Q: What is the starting design, and how does it sit on its target?
A: The target is UPF0235 protein CMJ49_00520, from Planctomycetota. The binder is an antibody Fv, a heavy and a light variable domain, with each chain numbered sequentially from its first residue.
Target sequence: MPTSPIQPTDTGITLHVKVIPNASRDQIVGPIGDAIKIKVTAPPEAGKANAAVRNLLARALDPPPRNITVQSGSSQPQKRIAVDNITPQQAAALLNLQ
Starting binder, heavy then light: VH: QVQLQESGPGLVKPSETLSLTCTVSGGSINNGRSRWGWIRQPPGKGLEWIGSINYDGNTNYNPSLKSRVTISVDTSKNQFSLKMNSMTAADTAVYYCARVNLPVIDGDGNVRLGWFAYWGQGTLVTVSS VL: QSALTQPPSVSGAPGQRVAISCTGSSATIGRDSYAHWYQQLPRTAPKLLIYGSNKRASGVPDRFSGSQSGTSASLVITGLQPEDEADYFCQSKDFYTADIVFGTGTKVTVL
The heavy chain does much of the work. Its third loop lays Leu102, Pro103, Ile105 and Val111 against a largely nonpolar patch that includes the target's Ile28, Ala60, Leu94 and Leu95, while the backbone of heavy Gly109 pairs with that of the target's Ile28. Heavy Arg33 and Asn54 hydrogen-bond near the target's Ala93, Asn96 and Gln90. The light chain adds two salt bridges, Asp32 to the target's Arg59 and Lys93 to its Asp62, and sets Phe95 and Tyr96 around its Pro65.

Q: Where do the structures and the verdicts come from?
A: From a structure prediction model; no effect on binding described here has been tested in a laboratory.

Q: The first step pairs heavy p.Val111Ala with light p.Asp32Ser. Val111 packs on the target's Arg59 and Ala60; Asp32 forms a salt bridge with the same Arg59. I'd be very thankful if you could tell me whether this variant loses or gains affinity relative to the baseline.
A: It loses affinity, by a wide margin, in the prediction, so the starting design remains the baseline. The model no longer settles on a reliable placement, so there are no new contacts to read. Both substitutions take something away beside Arg59, one nonpolar bulk and the other a negative charge, but the pair cannot show which loss matters more.

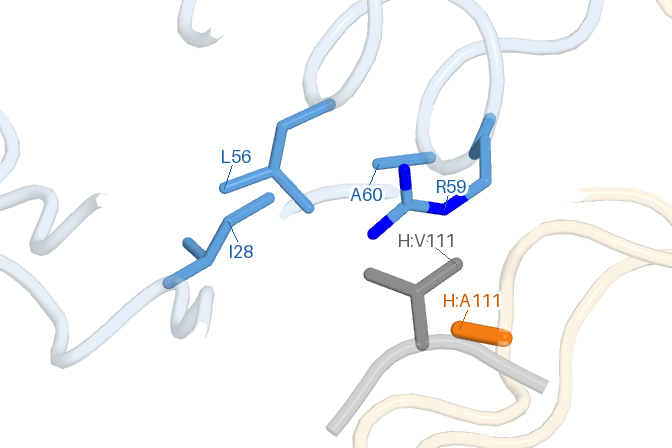
Heavy p.Val111Ala laid onto the earlier design's pose, with the old side chain gray, the new one orange, and the target's Ile28, Leu56, Arg59 and Ala60 blue. Throughout, dashed lines are the polar contacts of just the one model drawn; the text follows the consensus of the predictions, so the two can differ.

Q: The next step joins heavy p.Gly32Ala, in the first loop, to heavy p.Trp115Arg, near the end of the third. The backbone of Gly32 hydrogen-bonds to the target's Gln90; Trp115 has no lasting contact with the target. What consequence does this pair have for the binding of the binder to the target?
A: Binding is predicted to become much stronger, and the variant becomes the new baseline. Ala32 keeps the backbone hydrogen bond and also rests against Gln90, while Arg115 still makes no lasting contact. Heavy Pro103 lets go of the target's Arg59. The small nonpolar side chain at 32 may help, but the two substitutions arrive together and the credit stays shared.

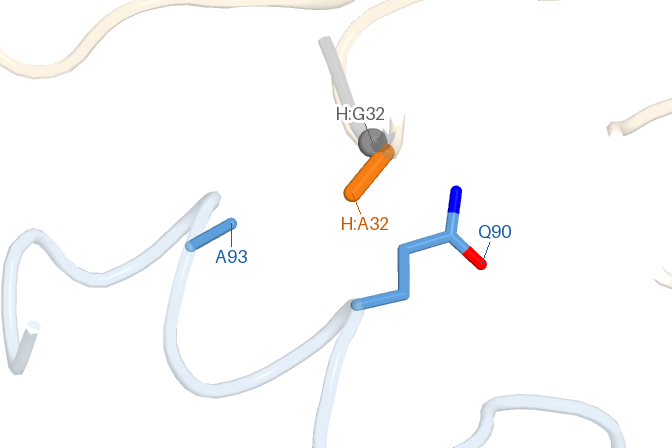
Heavy p.Gly32Ala beside the target's Gln90 and Ala93.

Q: This step combines heavy p.Asp56Tyr with heavy p.Gly109Val. Asp56 only grazes the target's Thr87; Gly109 pairs backbone to backbone with its Ile28. Pick the right word for the variant's binding: stronger or weaker?
A: Weaker, and by a lot, in the model's estimate; the baseline stands. Tyr56 actually gains contacts, with hydrogen bonds to Gln90 and to the backbone of Asn85, and packing on Thr87. Val109, however, loses the pairing with Ile28, and hydrogen bonds from heavy Arg33, Asn54 and Asp108 go too. A likely reason is that a bulkier residue at 109 disturbs the backbone pairing, though the pair leaves this unproven.

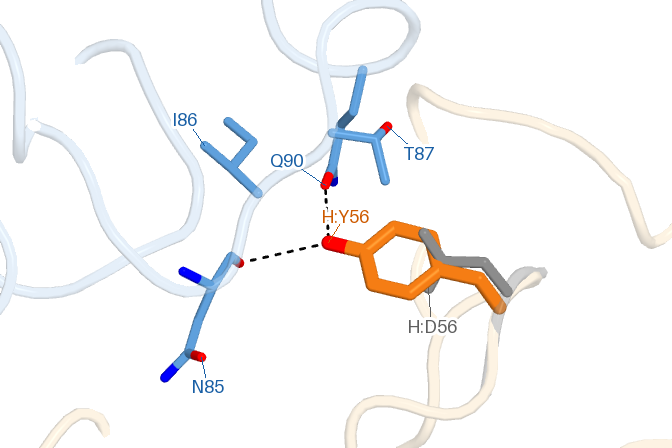
Heavy p.Asp56Tyr with the target's Asn85, Ile86, Thr87 and Gln90.

Q: Now heavy p.Ser34Tyr and heavy p.Gly114Ser are made together. Neither Ser34 nor Gly114 has a lasting contact with the target. I'd be very thankful if you could tell me whether this variant loses or gains affinity relative to the baseline.
A: Neither gain nor loss is predicted, and the baseline is kept. The new residues do not reach the target either. Around the target's Asp62, a salt bridge from heavy Arg35 disappears while light Lys93 adds a hydrogen bond to the backbone. One contact may offset the other.

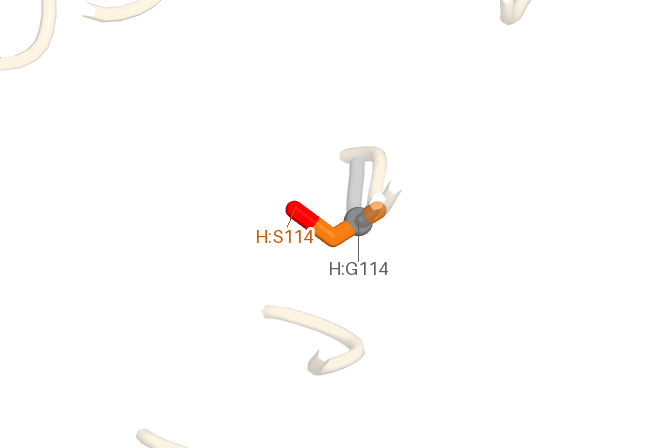
Heavy p.Gly114Ser, with no target residue close enough to be drawn.

Q: A single substitution follows, heavy p.Leu113Pro, late in the third loop. In the current baseline Leu113 has no lasting contact with the target. What consequence does it have for the binding of the binder to the target?
A: Binding is predicted to become stronger, and Pro113 joins the baseline. It does not touch the target itself. Nearby, heavy Pro103 regains its packing on Arg59 and light Lys93 gains a hydrogen bond to the backbone of Asp62, while heavy Arg35 loses its salt bridge to Asp62. Proline stiffens a backbone, so an indirect effect on the loop is possible, but the contacts do not prove it.

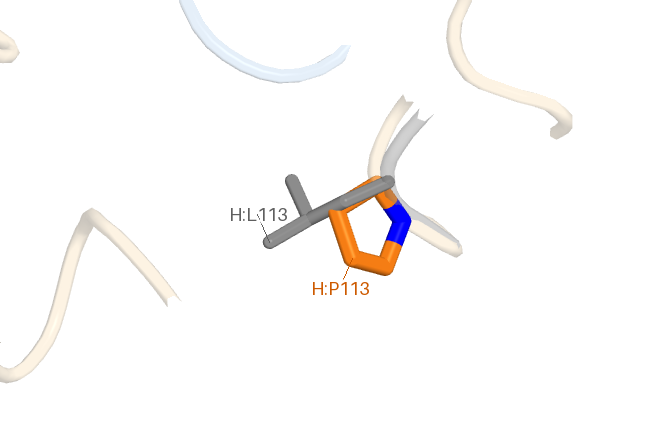
Heavy p.Leu113Pro, with no target residue close enough to be drawn.

Q: Here heavy p.Ala32Ile is paired with light p.Phe95Gly. The backbone of Ala32 hydrogen-bonds to the target's Gln90; Phe95 packs on its Asn55, Ala58 and Pro65. Pick the right word for the variant's binding: stronger or weaker?
A: Weaker, by prediction, so the baseline does not move. Ile32 keeps the hydrogen bond and spreads over Gln89, Gln90 and Ala93. Gly95 touches nothing lasting, and light Tyr96 loses its hold on Pro65 and Arg66. The missing aromatic ring probably outweighs the extra contact at 32, although the two are not separated.

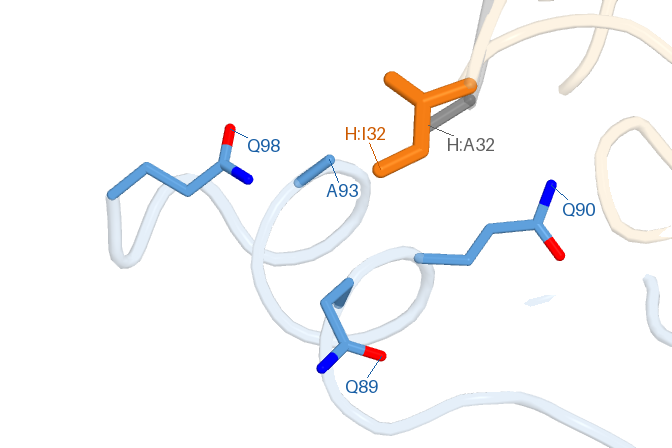
Heavy p.Ala32Ile near the target's Gln89, Gln90, Ala93 and Gln98.

Q: This step sets heavy p.Val111Ile alongside light p.Phe95Ser. Val111 packs on the target's Arg59 and Ala60; Phe95 packs on its Asn55, Ala58 and Pro65. I'd be very thankful if you could tell me whether this variant loses or gains affinity relative to the baseline.
A: It is predicted to lose affinity, and the baseline stays. Ile111 keeps its neighbors and adds Leu56, but Ser95 only brushes Pro65, and light Tyr96 stops packing there. A small polar side chain is probably a poor stand-in for the phenylalanine ring, with the caution that two residues change at once.

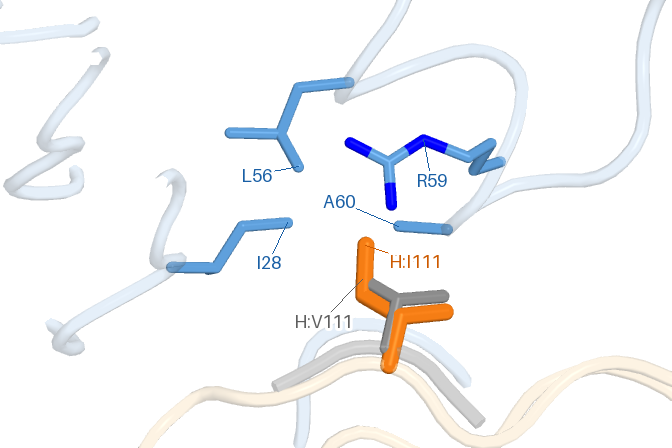
Heavy p.Val111Ile with the target's Ile28, Leu56, Arg59 and Ala60.

Q: Heavy p.Asn58Gly stands alone in this step. Asn58, in the second loop, has only a glancing contact with the target's Asn85. What consequence does it have for the binding of the binder to the target?
A: None of note; predicted binding is about unchanged, and the baseline is retained. Gly58 makes no lasting contact. Heavy Arg35 regains a salt bridge with Asp62, while light Ala98 comes off Pro64. Asn58 had little contact to lose, which fits the flat result.

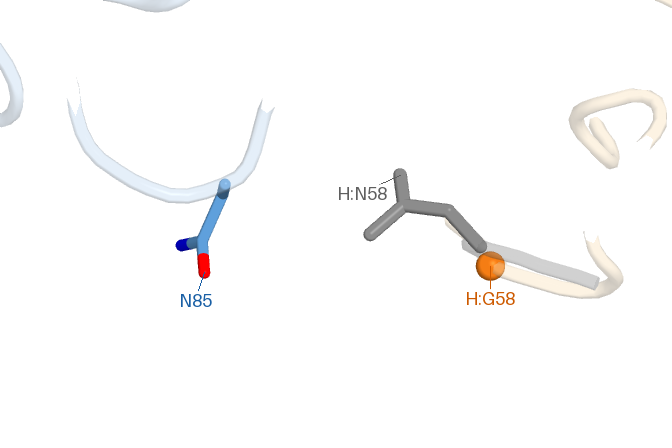
Heavy p.Asn58Gly near the target's Asn85.

Q: Next come heavy p.Asn54Arg and light p.Ala98Gly together. Asn54 lightly touches the target's Gln90; Ala98 packs on its Pro64. Pick the right word for the variant's binding: stronger or weaker?
A: Neither; the two are predicted to be about equal, and the baseline holds. Arg54 forms a salt bridge with Asp62 and hydrogen bonds to Gln90 and the backbone of Asn85. Yet light Lys93 gives up its own contacts with Asp62, the backbone bond from heavy Ala32 to Gln90 is lost, and Gly98 touches nothing lasting. One positive charge seems to replace another at the same acid, which may be why nothing is gained.

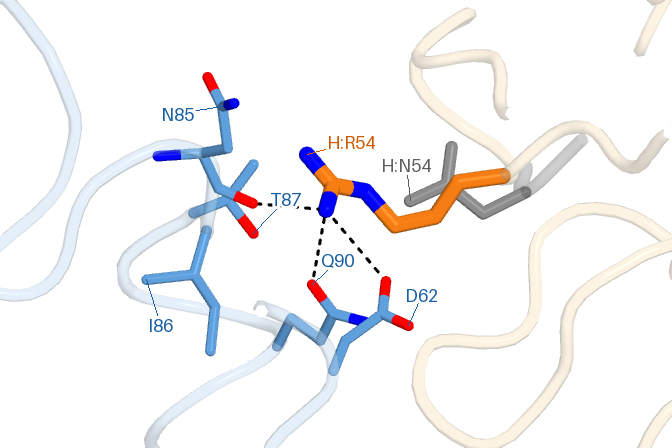
Heavy p.Asn54Arg with the target's Asp62, Asn85, Ile86, Thr87 and Gln90.

Q: This step makes heavy p.Asp56Glu and light p.Tyr96Leu. Asp56 packs on the target's Thr87; Tyr96 packs on its Pro65 and hydrogen-bonds through its backbone to Arg66. I'd be very thankful if you could tell me whether this variant loses or gains affinity relative to the baseline.
A: A large loss of affinity is predicted, and the baseline is unchanged. The model gives no trustworthy placement, so new contacts cannot be described. Leucine lacks the aromatic ring that tyrosine sets against Pro65, which may matter, but Glu56 could share the blame.

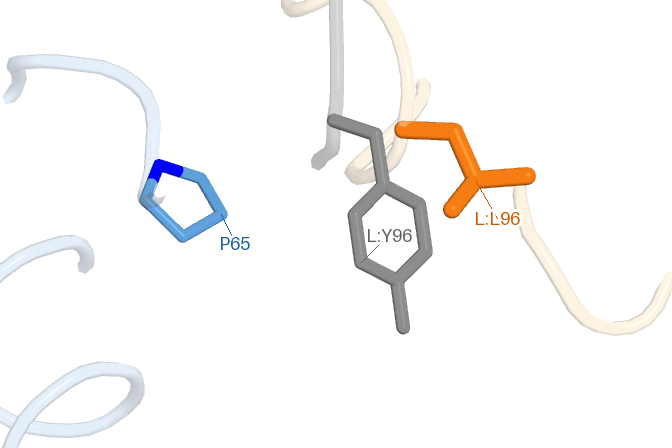
Light p.Tyr96Leu laid onto the earlier design's pose, with the target's Pro65.

Q: Heavy p.Leu102Phe is tried by itself. Leu102 packs on the target's Asp62 and Leu94. What consequence does it have for the binding of the binder to the target?
A: Binding is predicted to become weaker, so Leu102 remains in the baseline. Phe102 keeps both neighbors and adds Gln90, but light Ala98 loses its packing on Pro64. More contact at 102 does not help here; the larger ring may simply fit less well.

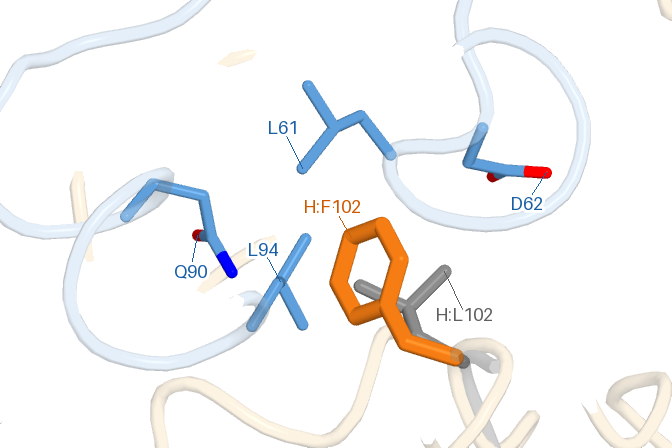
Heavy p.Leu102Phe with the target's Leu61, Asp62, Gln90 and Leu94.

Q: Heavy p.Leu102Val and heavy p.Gly109Thr are now made together. Leu102 packs on the target's Asp62 and Leu94; Gly109 pairs backbone to backbone with its Ile28. Pick the right word for the variant's binding: stronger or weaker?
A: Weaker, with a large predicted drop, and the baseline carries on. Val102 keeps only Leu94. Thr109 grazes Arg25 and loses the Ile28 pairing, and backbone hydrogen bonds from heavy Ala32 and Asp108 vanish as well. Extra bulk at 109 is again a plausible cause, but 102 changes too.

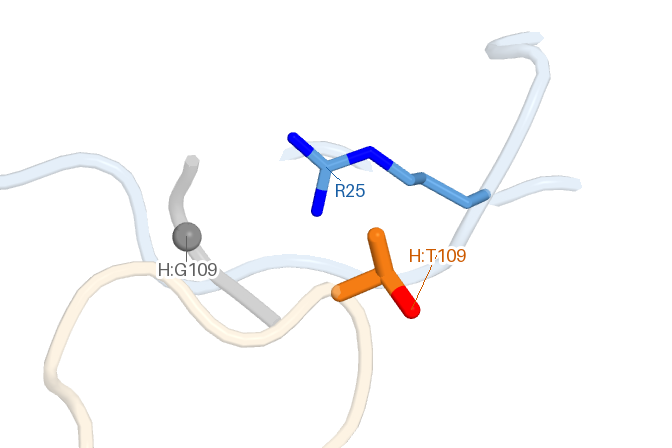
Heavy p.Gly109Thr, with the old binder laid onto the new pose, near the target's Arg25.

Q: Heavy p.Leu102Val now appears without a partner, at the same contacts with the target's Asp62 and Leu94. I'd be very thankful if you could tell me whether this variant loses or gains affinity relative to the baseline.
A: It loses affinity in the prediction, though less severely than the previous pair, and the baseline keeps Leu102. Val102 still packs on Leu94 but not Asp62, and heavy Ile105 leaves Ala60. The shorter side chain probably fills the spot less well. The comparison also suggests that Thr109 adds harm of its own.

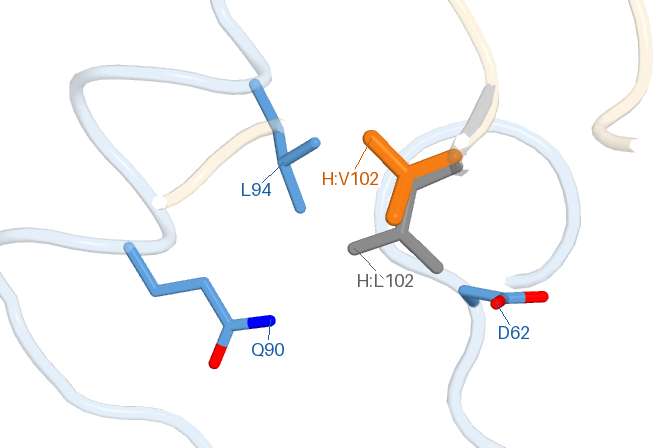
Heavy p.Leu102Val with the target's Asp62, Gln90 and Leu94.

Q: This step joins heavy p.Pro103Gln to light p.Tyr96Thr. Pro103 packs on the target's Arg59, Ala60 and Asp62; Tyr96 packs on its Pro65 and bonds through its backbone to Arg66. What consequence does the pair have for the binding of the binder to the target?
A: Binding is predicted to become much weaker, and the baseline is not replaced. Gln103 merely skims Arg59 and Ala60. Thr96 keeps the backbone bond but not the packing on Pro65. Both substitutions give up nonpolar contact, a likely reason, though their shares are unknown.

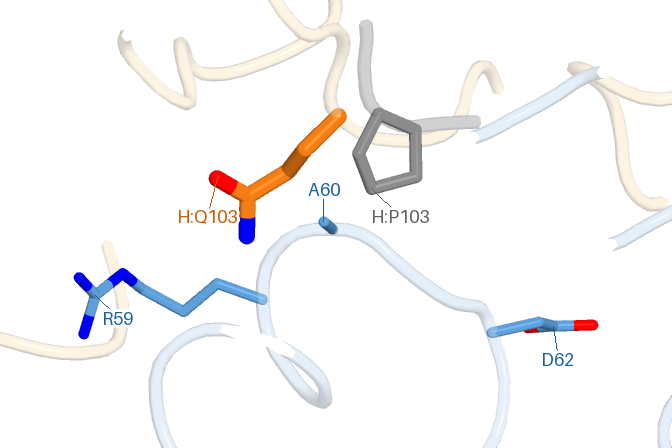
Heavy p.Pro103Gln with the target's Arg59, Ala60 and Asp62.

Q: Heavy p.Ser34Tyr and heavy p.Gly114Ser return as a pair, this time on a baseline carrying Pro113. Ser34 and Gly114 still lack lasting contacts with the target. Pick the right word for the variant's binding: stronger or weaker?
A: Stronger, the model predicts, and both substitutions enter the baseline. Tyr34 and Ser114 only skim Gln90 and Asp62, and heavy Ile105 loses its packing on Ala60. These contacts do not explain the gain. The same pair made no difference before Pro113, so its effect may depend on the surrounding loop.

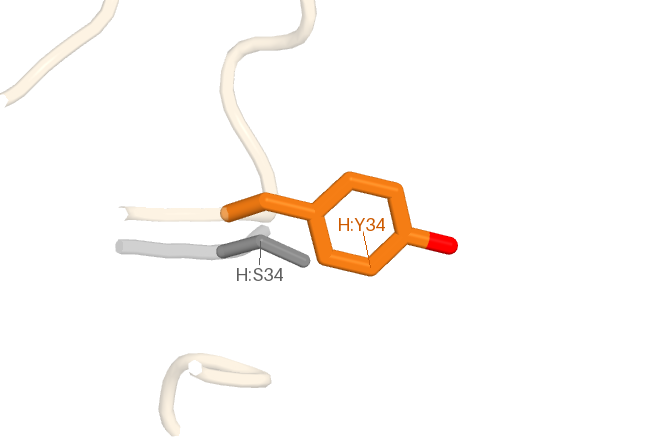
Heavy p.Ser34Tyr, with no target residue close enough to be drawn.

Q: Light p.Phe95Tyr is a lone substitution. Phe95 packs on the target's Asn55, Ala58 and Pro65. I'd be very thankful if you could tell me whether this variant loses or gains affinity relative to the baseline.
A: It is predicted to lose affinity, and Phe95 stays in the baseline. Tyr95 gains a hydrogen bond to Asn55 and still packs on Asn55 and Pro65, but it drops Ala58, and light Tyr96 leaves Pro65. The added polar group probably suits this mostly nonpolar contact less well.

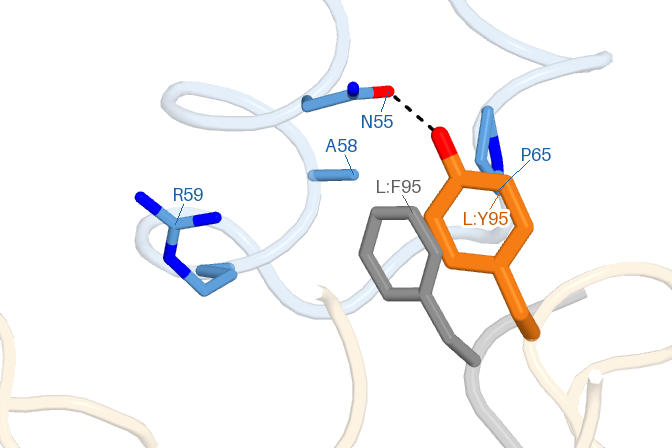
Light p.Phe95Tyr with the target's Asn55, Ala58, Arg59 and Pro65.

Q: Heavy p.Ala32Gly restores the original residue on its own. Ala32 packs on the target's Gln89 and Gln90 and bonds to Gln90 through its backbone. What consequence does it have for the binding of the binder to the target?
A: Binding is predicted to become much weaker, so the baseline keeps Ala32. Gly32 only skims Gln90 and Leu94, and heavy Asn54 and Tyr55 lose contacts with Gln90 as well. This isolates the value of alanine's small side chain, which probably helps hold the loop against Gln90.

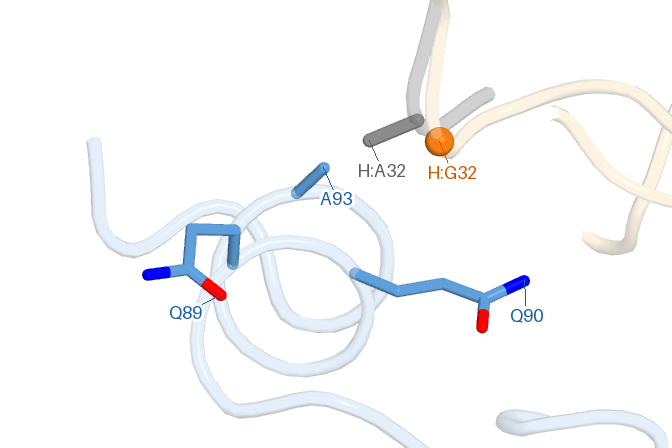
Heavy p.Ala32Gly with the target's Gln89, Gln90 and Ala93.

Q: Which design ends up as the best?
A: The last baseline, predicted to bind far better than the start. It carries heavy p.Gly32Ala, p.Ser34Tyr, p.Leu113Pro, p.Gly114Ser and p.Trp115Arg, with the light chain unchanged.
Final binder, heavy then light: VH: QVQLQESGPGLVKPSETLSLTCTVSGGSINNARYRWGWIRQPPGKGLEWIGSINYDGNTNYNPSLKSRVTISVDTSKNQFSLKMNSMTAADTAVYYCARVNLPVIDGDGNVRPSRFAYWGQGTLVTVSS VL: QSALTQPPSVSGAPGQRVAISCTGSSATIGRDSYAHWYQQLPRTAPKLLIYGSNKRASGVPDRFSGSQSGTSASLVITGLQPEDEADYFCQSKDFYTADIVFGTGTKVTVL

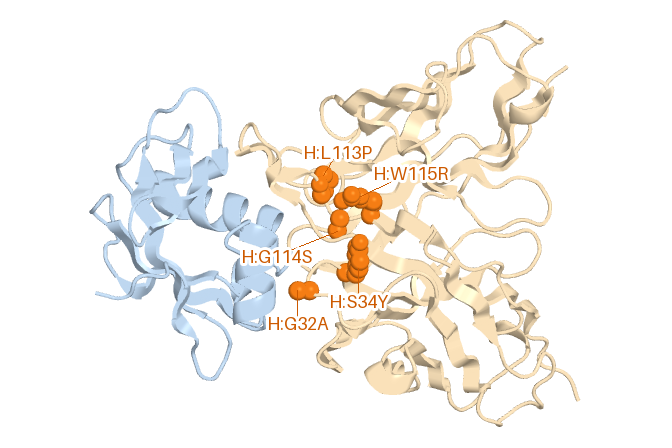
The whole final complex, target pale blue and binder pale orange, with the side chains that differ from the start as orange spheres.

Q: What does this target want from a binder?
A: The predictions favor a nonpolar heavy third loop with leucine at 102, since both a smaller and a larger side chain score worse there. They favor glycine at heavy 109, where the backbone pairs with the target's Ile28 and bulkier residues accompany large losses. At heavy 32, alanine clearly beats glycine beside Gln90; isoleucine is tried only alongside a damaging partner. Light 95 wants phenylalanine: glycine, serine and even tyrosine all come with weaker predicted binding. Light Tyr96 and heavy Pro103 look worth keeping for their nonpolar packing, and light Asp32 for its charge opposite Arg59, but these are tested only in pairs. A positive charge near Asp62 fits, yet moving it from light 93 to heavy 54 brings no predicted gain. Heavy 58 tolerates change. Heavy 113 favors proline over leucine without touching the target, a reminder that contacts alone do not explain every result.